Q: The target is a HicB-like antitoxin domain-containing protein from Gammaproteobacteria, with this sequence: MRYPVALHTDDGKSFGVTVPDIPGCFSAGESEDEALDNAREAILGHLELLAEAGEEIPSALPISDHRHNPDLEGAIWGFVEVDVAPFLGKAEKINITVPSLVLRRIDRYVQSHPEEARSRSAFLTEAALERMHKSHPGDLGL

The starting nanobody, numbered sequentially along its chain, is: QVQLVESGGGLVQVGGSLRLSCVVSGSKFSEALVGWYRQAPGKRREMVADIYSLGYTKYAGSVKGRFTISRDNAKKTSYLQMNNVKPEDTGVYYCRLVPPRIYWGQGTQVTVSS

A: Every structure and binding outcome here is a prediction from a modeled interface, not a measurement.

Q: The binder's Leu33, in CDR1, rests against the target's Phe26 and Ser27. True or false: swapping leucine 33 to tryptophan would outperform the starting design.

A: False, it is predicted to underperform badly, and no reliable bound arrangement emerges. Leucine lies against a target strand here, and the much larger indole probably has no room. The starting design remains the running best.

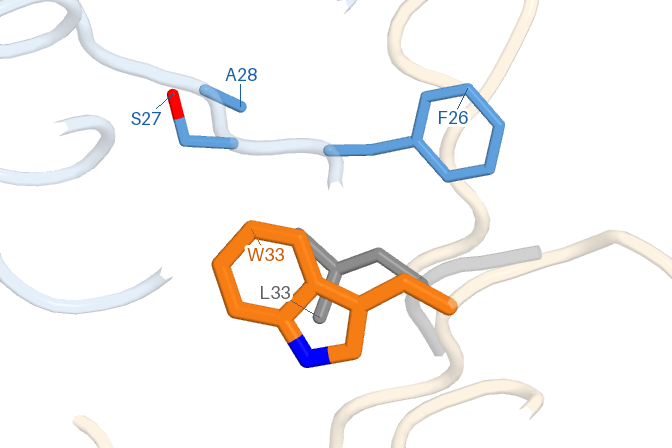
Leucine 33 to tryptophan beside Phe26, Ser27 and Ala28, with the old side chain gray, the new one orange and target residues blue. Throughout, dashed lines are the polar contacts of just the one model drawn; some don't hold up in repeat predictions, and the text doesn't count them.

Q: The binder's Tyr52, in CDR2, touches the target's Ala42 and His46, while its Val98, in CDR3, touches Phe26. Does a variant with tyrosine 52 to alanine and valine 98 to proline bind more tightly than the running best?

A: No, far less tightly in the prediction, with no trustworthy placement on the target. One swap removes a ring and the other constrains the backbone, but this variant cannot separate their effects.

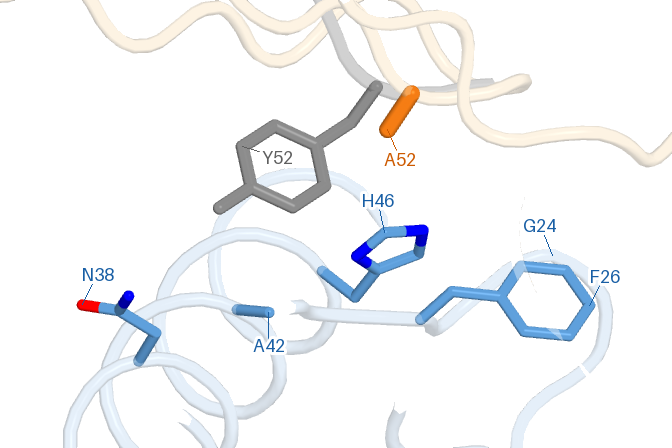
Tyrosine 52 to alanine, with the target's Gly24, Phe26, Ala42 and His46.

Q: I only have budget for variants that improve binding. Does glutamate 31 to aspartate qualify? This CDR1 glutamate grazes the target's Gly24 and Phe26.

A: It doesn't; predicted binding is flat. Aspartate settles against Gly24, but keeping the same charge at a marginal contact apparently changes little.

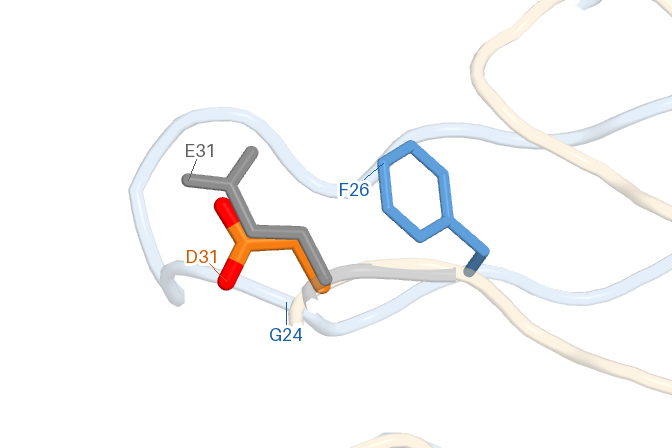
Glutamate 31 to aspartate, near the target's Gly24 and Phe26.

Q: Ser53, in CDR2, touches the target's Gly24 and hydrogen-bonds to its backbone. True or false: serine 53 to leucine would outperform the running best.

A: False, the two are expected to tie. Leucine keeps the Gly24 contact without the hydrogen bond. The binder's Leu54, Tyr56 and Pro100 pick up the target's Leu50, Gly45 and Phe26, respectively, so added packing may offset the lost bond. Serine stays.

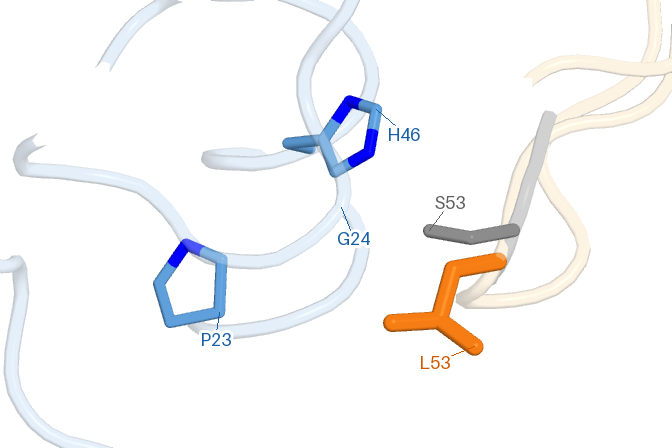
Serine 53 to leucine, with the target's Pro23, Gly24 and His46.

Q: Does tyrosine 52 to arginine, replacing the ring that lies on the target's Ala42 and His46, give tighter binding than the running best?

A: No, binding is predicted to weaken, and the model finds no convincing way to dock it. A long, charged side chain may be hard to accommodate against this helix, even with the target's Glu41 nearby.

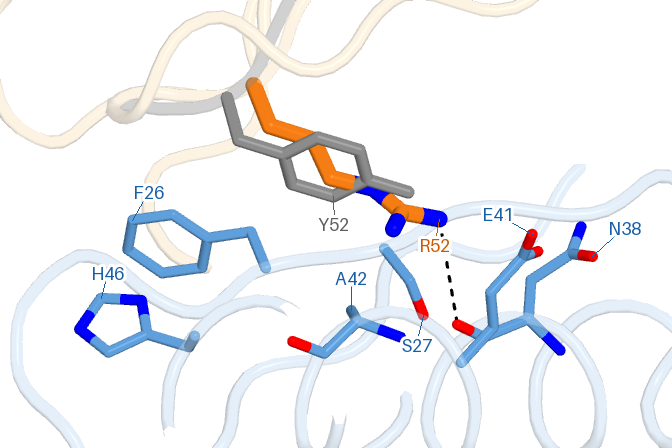
Tyrosine 52 to arginine, with the target's Glu41, Ala42 and His46 among the residues drawn.

Q: Pro99, in CDR3, only brushes the target's Phe26. Does proline 99 to tyrosine earn a place in my budget?

A: It does; predicted binding goes up, and this becomes the running best. Tyr99 packs against Phe26, and the binder's Arg101 gains contact with the target's His8, though Ser53 loses its hydrogen bond. Pairing two aromatic rings probably covers Phe26 better than proline can.

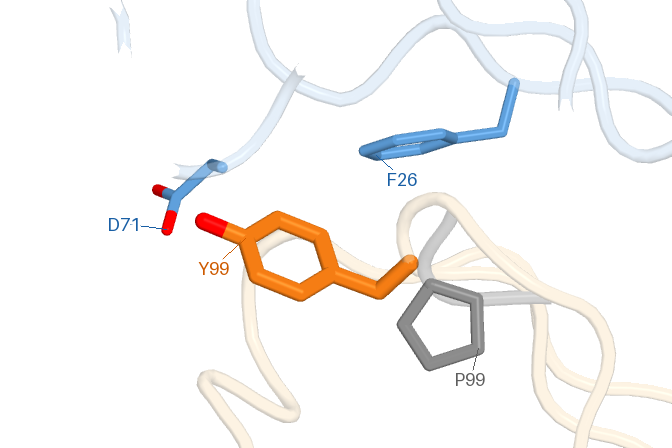
Proline 99 to tyrosine, with the target's Phe26 and Asp71.

Q: Ala32, in CDR1, also makes slight contact with the target's Phe26. True or false: alanine 32 to tyrosine would outperform the running best.

A: False, it is predicted to underperform. The tyrosine finds no lasting contact with the target, although the binder's Ser53 regains its bond to Gly24. The extra bulk may disturb CDR1 while offering nothing to the interface.

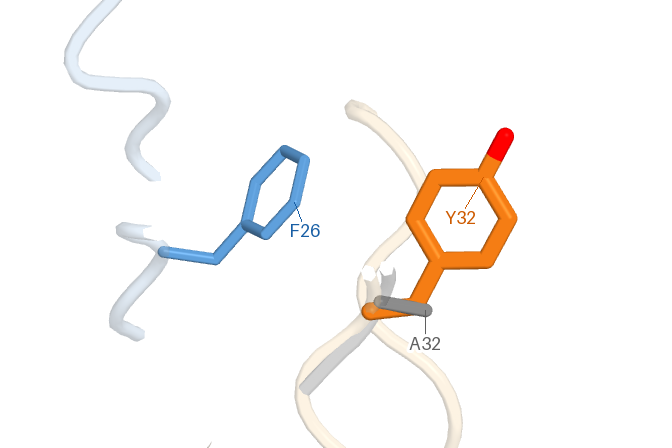
Alanine 32 to tyrosine, near the target's Phe26.

Q: Does valine 98 to proline on its own, replacing a side chain that sits on the target's Phe26, bind more tightly than the running best?

A: No, less tightly in the model. Pro98 trades Phe26 for the target's Ala28 and a backbone hydrogen bond to His8. The binder's Tyr99 reaches Thr18 and Asp71, and the Ser53 bond returns, but Tyr52 loses His46, Lys58 stops packing against Glu41, and Pro100 loses His8. Proline likely reshapes CDR3 at a cost to contacts across the interface.

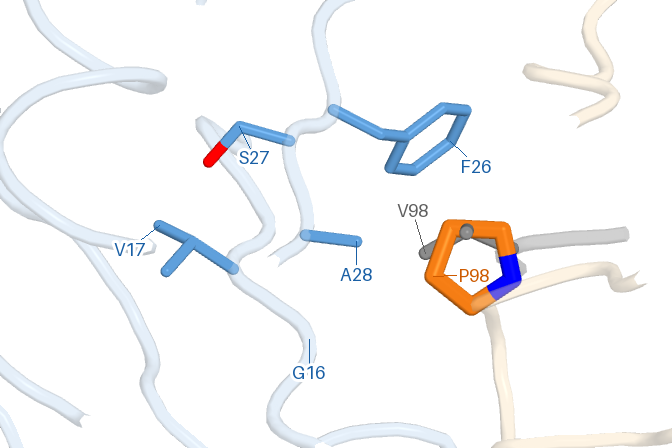
Valine 98 to proline, with the target's Gly16, Val17, Phe26, Ser27 and Ala28.

Q: Does tyrosine 52 to alanine alone qualify for the budget? That tyrosine still lies against the target's Ala42 and His46.

A: It qualifies; computed binding goes up, and Ala52 joins Tyr99 in the running best. Alanine only skims Gly24 and His46, while the binder's Tyr56 now packs against His46. A small residue at 52 may let CDR2 settle better on the helix, which also fits the arginine result. The earlier pairing with Pro98, made before Tyr99 was present, gave no sign of this benefit.

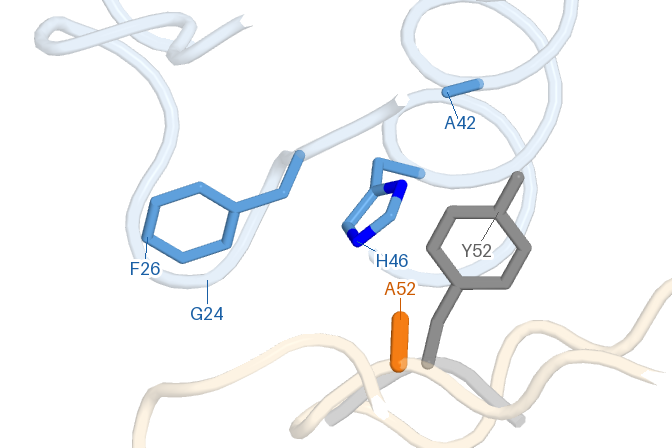
Tyrosine 52 to alanine, with the target's Gly24, Phe26, Ala42 and His46.

Q: Arg101, in CDR3, touches the target's His8, hydrogen-bonds to the Thr9 backbone and forms a salt bridge with Asp10. True or false: arginine 101 to phenylalanine would outperform the running best.

A: False, the prediction is a tie. Phenylalanine lies against all three residues without the polar bonds. Exposed salt bridges compete with water, so broad packing may be worth about as much. Arginine stays in the running best.

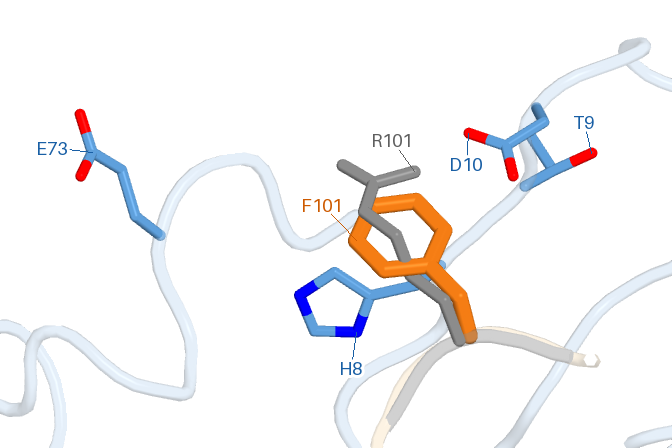
Arginine 101 to phenylalanine, with the target's His8, Thr9, Asp10 and Glu73.

Q: Does leucine 33 to proline, at the binder's contact with the target's Phe26 and Ser27, give tighter binding than the running best?

A: No, predicted binding is far weaker. Proline keeps Phe26 but loses Ser27. The Ser53 bond returns, while the binder's Leu54 loses Leu50 and Tyr99 loses a hydrogen bond to Asp71 that the running best makes. Proline has a shorter reach and no backbone NH, so it may compromise both packing and local structure.

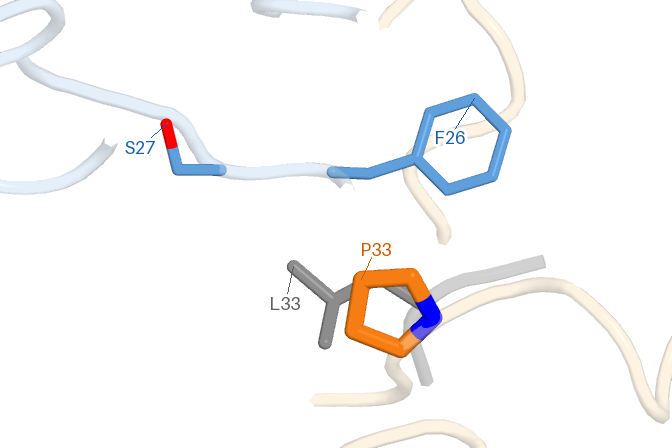
Leucine 33 to proline, with the target's Phe26 and Ser27.

Q: The binder's Ala32 grazes the target's Phe26, and its Ile102, in CDR3, covers Ser14, Phe15, Gly16 and Ala28. Is alanine 32 to glycine with isoleucine 102 to aspartate worth the budget?

A: It isn't; predicted binding goes down, and the binder shifts on the target. Gly32 still grazes Phe26. Asp102 hydrogen-bonds to His8, but abandons isoleucine's patch and sits near the like-charged Asp10. The binder's Ser53, Arg96 and Pro100 gain hydrogen bonds, while Leu54 loses Leu50, Tyr99 loses its Asp71 bond and Pro100 stops packing on His8. Lost nonpolar contact and charge repulsion are plausible causes, though neither swap is isolated.

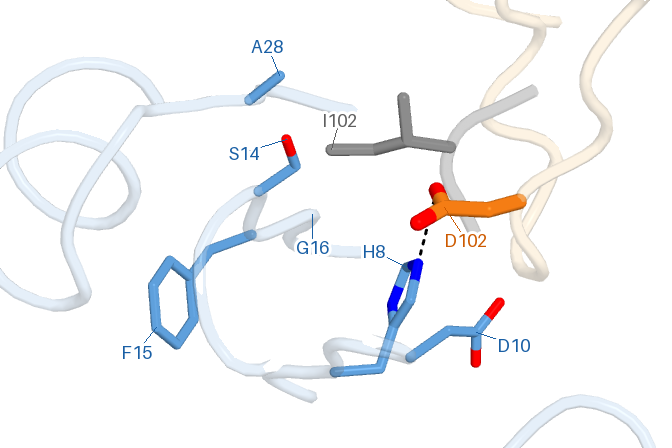
Isoleucine 102 to aspartate, with the target's His8, Asp10, Ser14, Phe15, Gly16 and Ala28.

Q: The binder's Leu33 meets the target's Phe26 and Ser27, and its Pro100, in CDR3, rests on His8. True or false: leucine 33 to phenylalanine with proline 100 to aspartate would outperform the running best.

A: False, it is predicted to fall far behind, with no dependable bound structure. Crowding at 33 would echo the tryptophan variant, but the new charge at 100 could also be responsible.

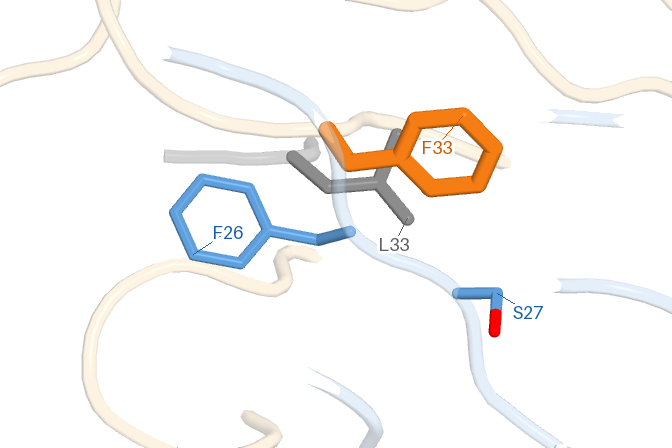
Leucine 33 to phenylalanine, with the target's Phe26 and Ser27.

Q: Does proline 100 to glycine, removing the ring that rests on the target's His8, bind more tightly than the running best?

A: No, about as tightly in the model. Glycine lightly touches His8, Gly16, Val17, Thr18 and Phe26. The Ser53 bond returns, but the binder's Tyr56 loses His46 and Arg101 loses its bond to Thr9. These changes seem to cancel, and proline stays.

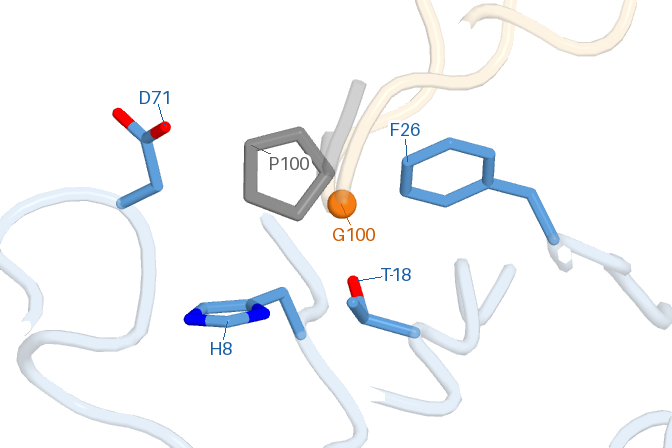
Proline 100 to glycine, with the target's His8, Thr18, Phe26 and Asp71.

Q: Does proline 100 to glycine together with arginine 101 to phenylalanine qualify for the budget? The proline touches the target's His8, and the arginine engages His8, Thr9 and Asp10.

A: It qualifies; predicted binding goes up, and both swaps enter the running best. Gly100 skims the target's strands while Phe101 covers His8, Thr9 and Asp10. The binder's Lys28 gains a salt bridge with Asp71 and Tyr99 packs against that residue, though Leu33 loses Ser27. Each swap alone ties on the same background, so the gain belongs to the pair. Glycine's flexibility may let the neighboring rings seat better.

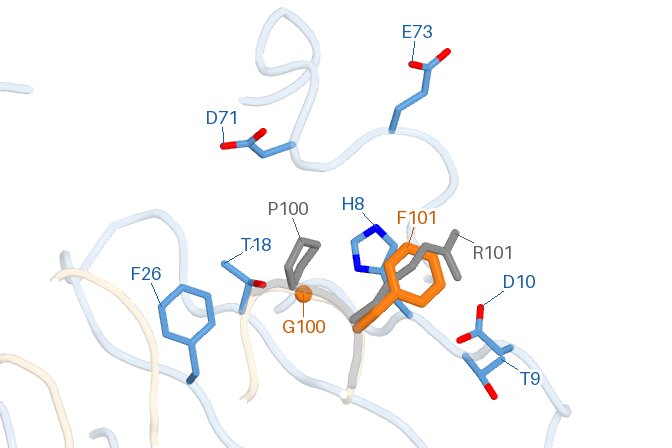
Proline 100 to glycine and arginine 101 to phenylalanine, with target residues including His8, Thr9, Asp10 and Asp71.

Q: The binder's Ala32 still only brushes the target's Phe26. True or false: alanine 32 to methionine would outperform the running best.

A: False, it is expected to underperform. Methionine makes the same faint contact, so the contacts don't explain the drop. As with tyrosine, the larger side chain may fit poorly within the binder itself.

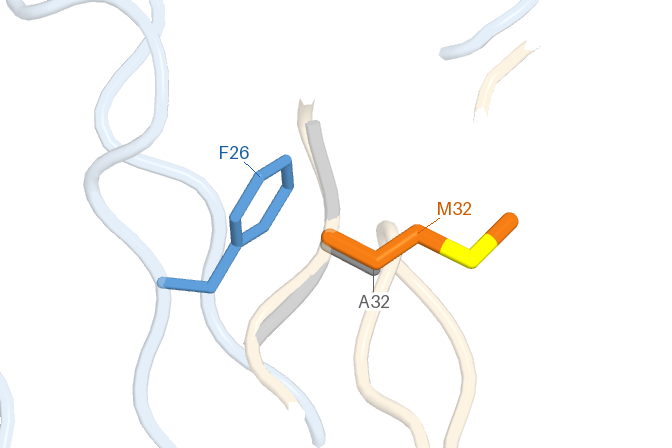
Alanine 32 to methionine, near the target's Phe26.

Q: Tyr56, in CDR2, now touches the target's Gly45. Does tyrosine 56 to tryptophan bind more tightly than the running best?

A: Yes, more tightly in the prediction, making it the running best. Trp56 spreads across Glu41, Ala42, Gly45 and His46. The small alanine and glycine probably leave a shallow surface on the helix that suits a broad, flat indole.

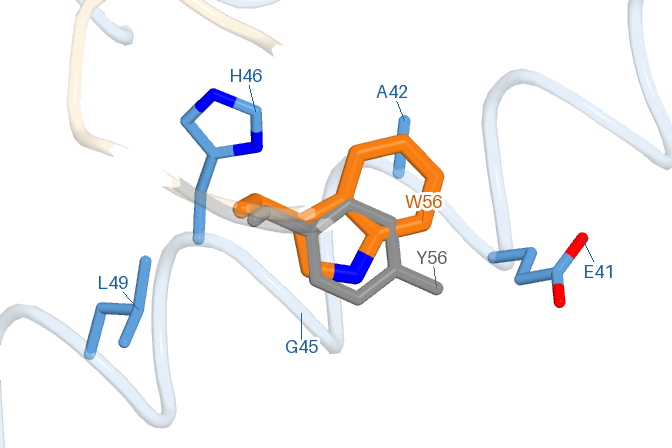
Tyrosine 56 to tryptophan, with the target's Glu41, Ala42, Gly45, His46 and Leu49.

Q: Which design is best overall?

A: That variant, which carries Ala52, Trp56, Tyr99, Gly100 and Phe101. It has a confidently modeled interface and is predicted to bind far better than the start. Its sequence is: QVQLVESGGGLVQVGGSLRLSCVVSGSKFSEALVGWYRQAPGKRREMVADIASLGWTKYAGSVKGRFTISRDNAKKTSYLQMNNVKPEDTGVYYCRLVYGFIYWGQGTQVTVSS

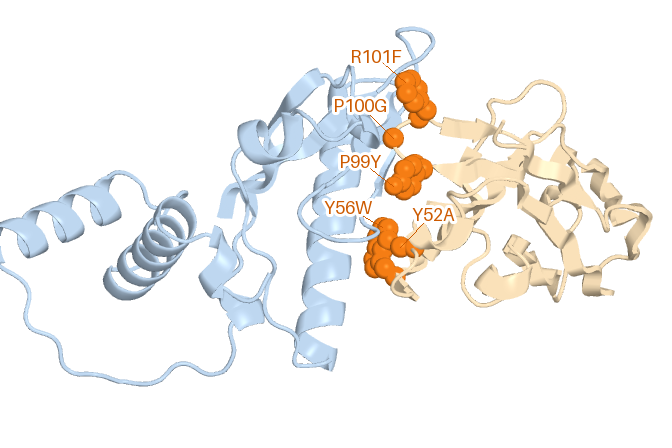
The final complex, with the target pale blue, the binder pale orange and the side chains that differ from the start as orange spheres.

Q: What does this target want from a binder?

A: The predictions favor nonpolar and aromatic cover on its strands and adjoining helix. The target's Phe26 is met by the binder's Leu33, Val98 and Tyr99, with that tyrosine also hydrogen-bonding to Asp71. Ile102 covers Ser14, Phe15, Gly16 and Ala28. Phe101 suits the His8 to Asp10 stretch, but improves on arginine only with a flexible glycine at 100.

On the helix, they favor a broad ring at binder position 56, leucine at 54 against His46, and a small residue at 52. The binder's Lys58 and Lys28 supply salt bridges to the target's Glu41 and Asp71.

They argue against tryptophan or proline at 33, bulk at 32, arginine at 52 and proline at 98. Phenylalanine at 33, glycine at 32 and aspartate at 100 or 102 are suspect too, though seen only in paired swaps. Extra hydrogen bonds are a poor guide by themselves, since several variants gain them while predicted binding falls.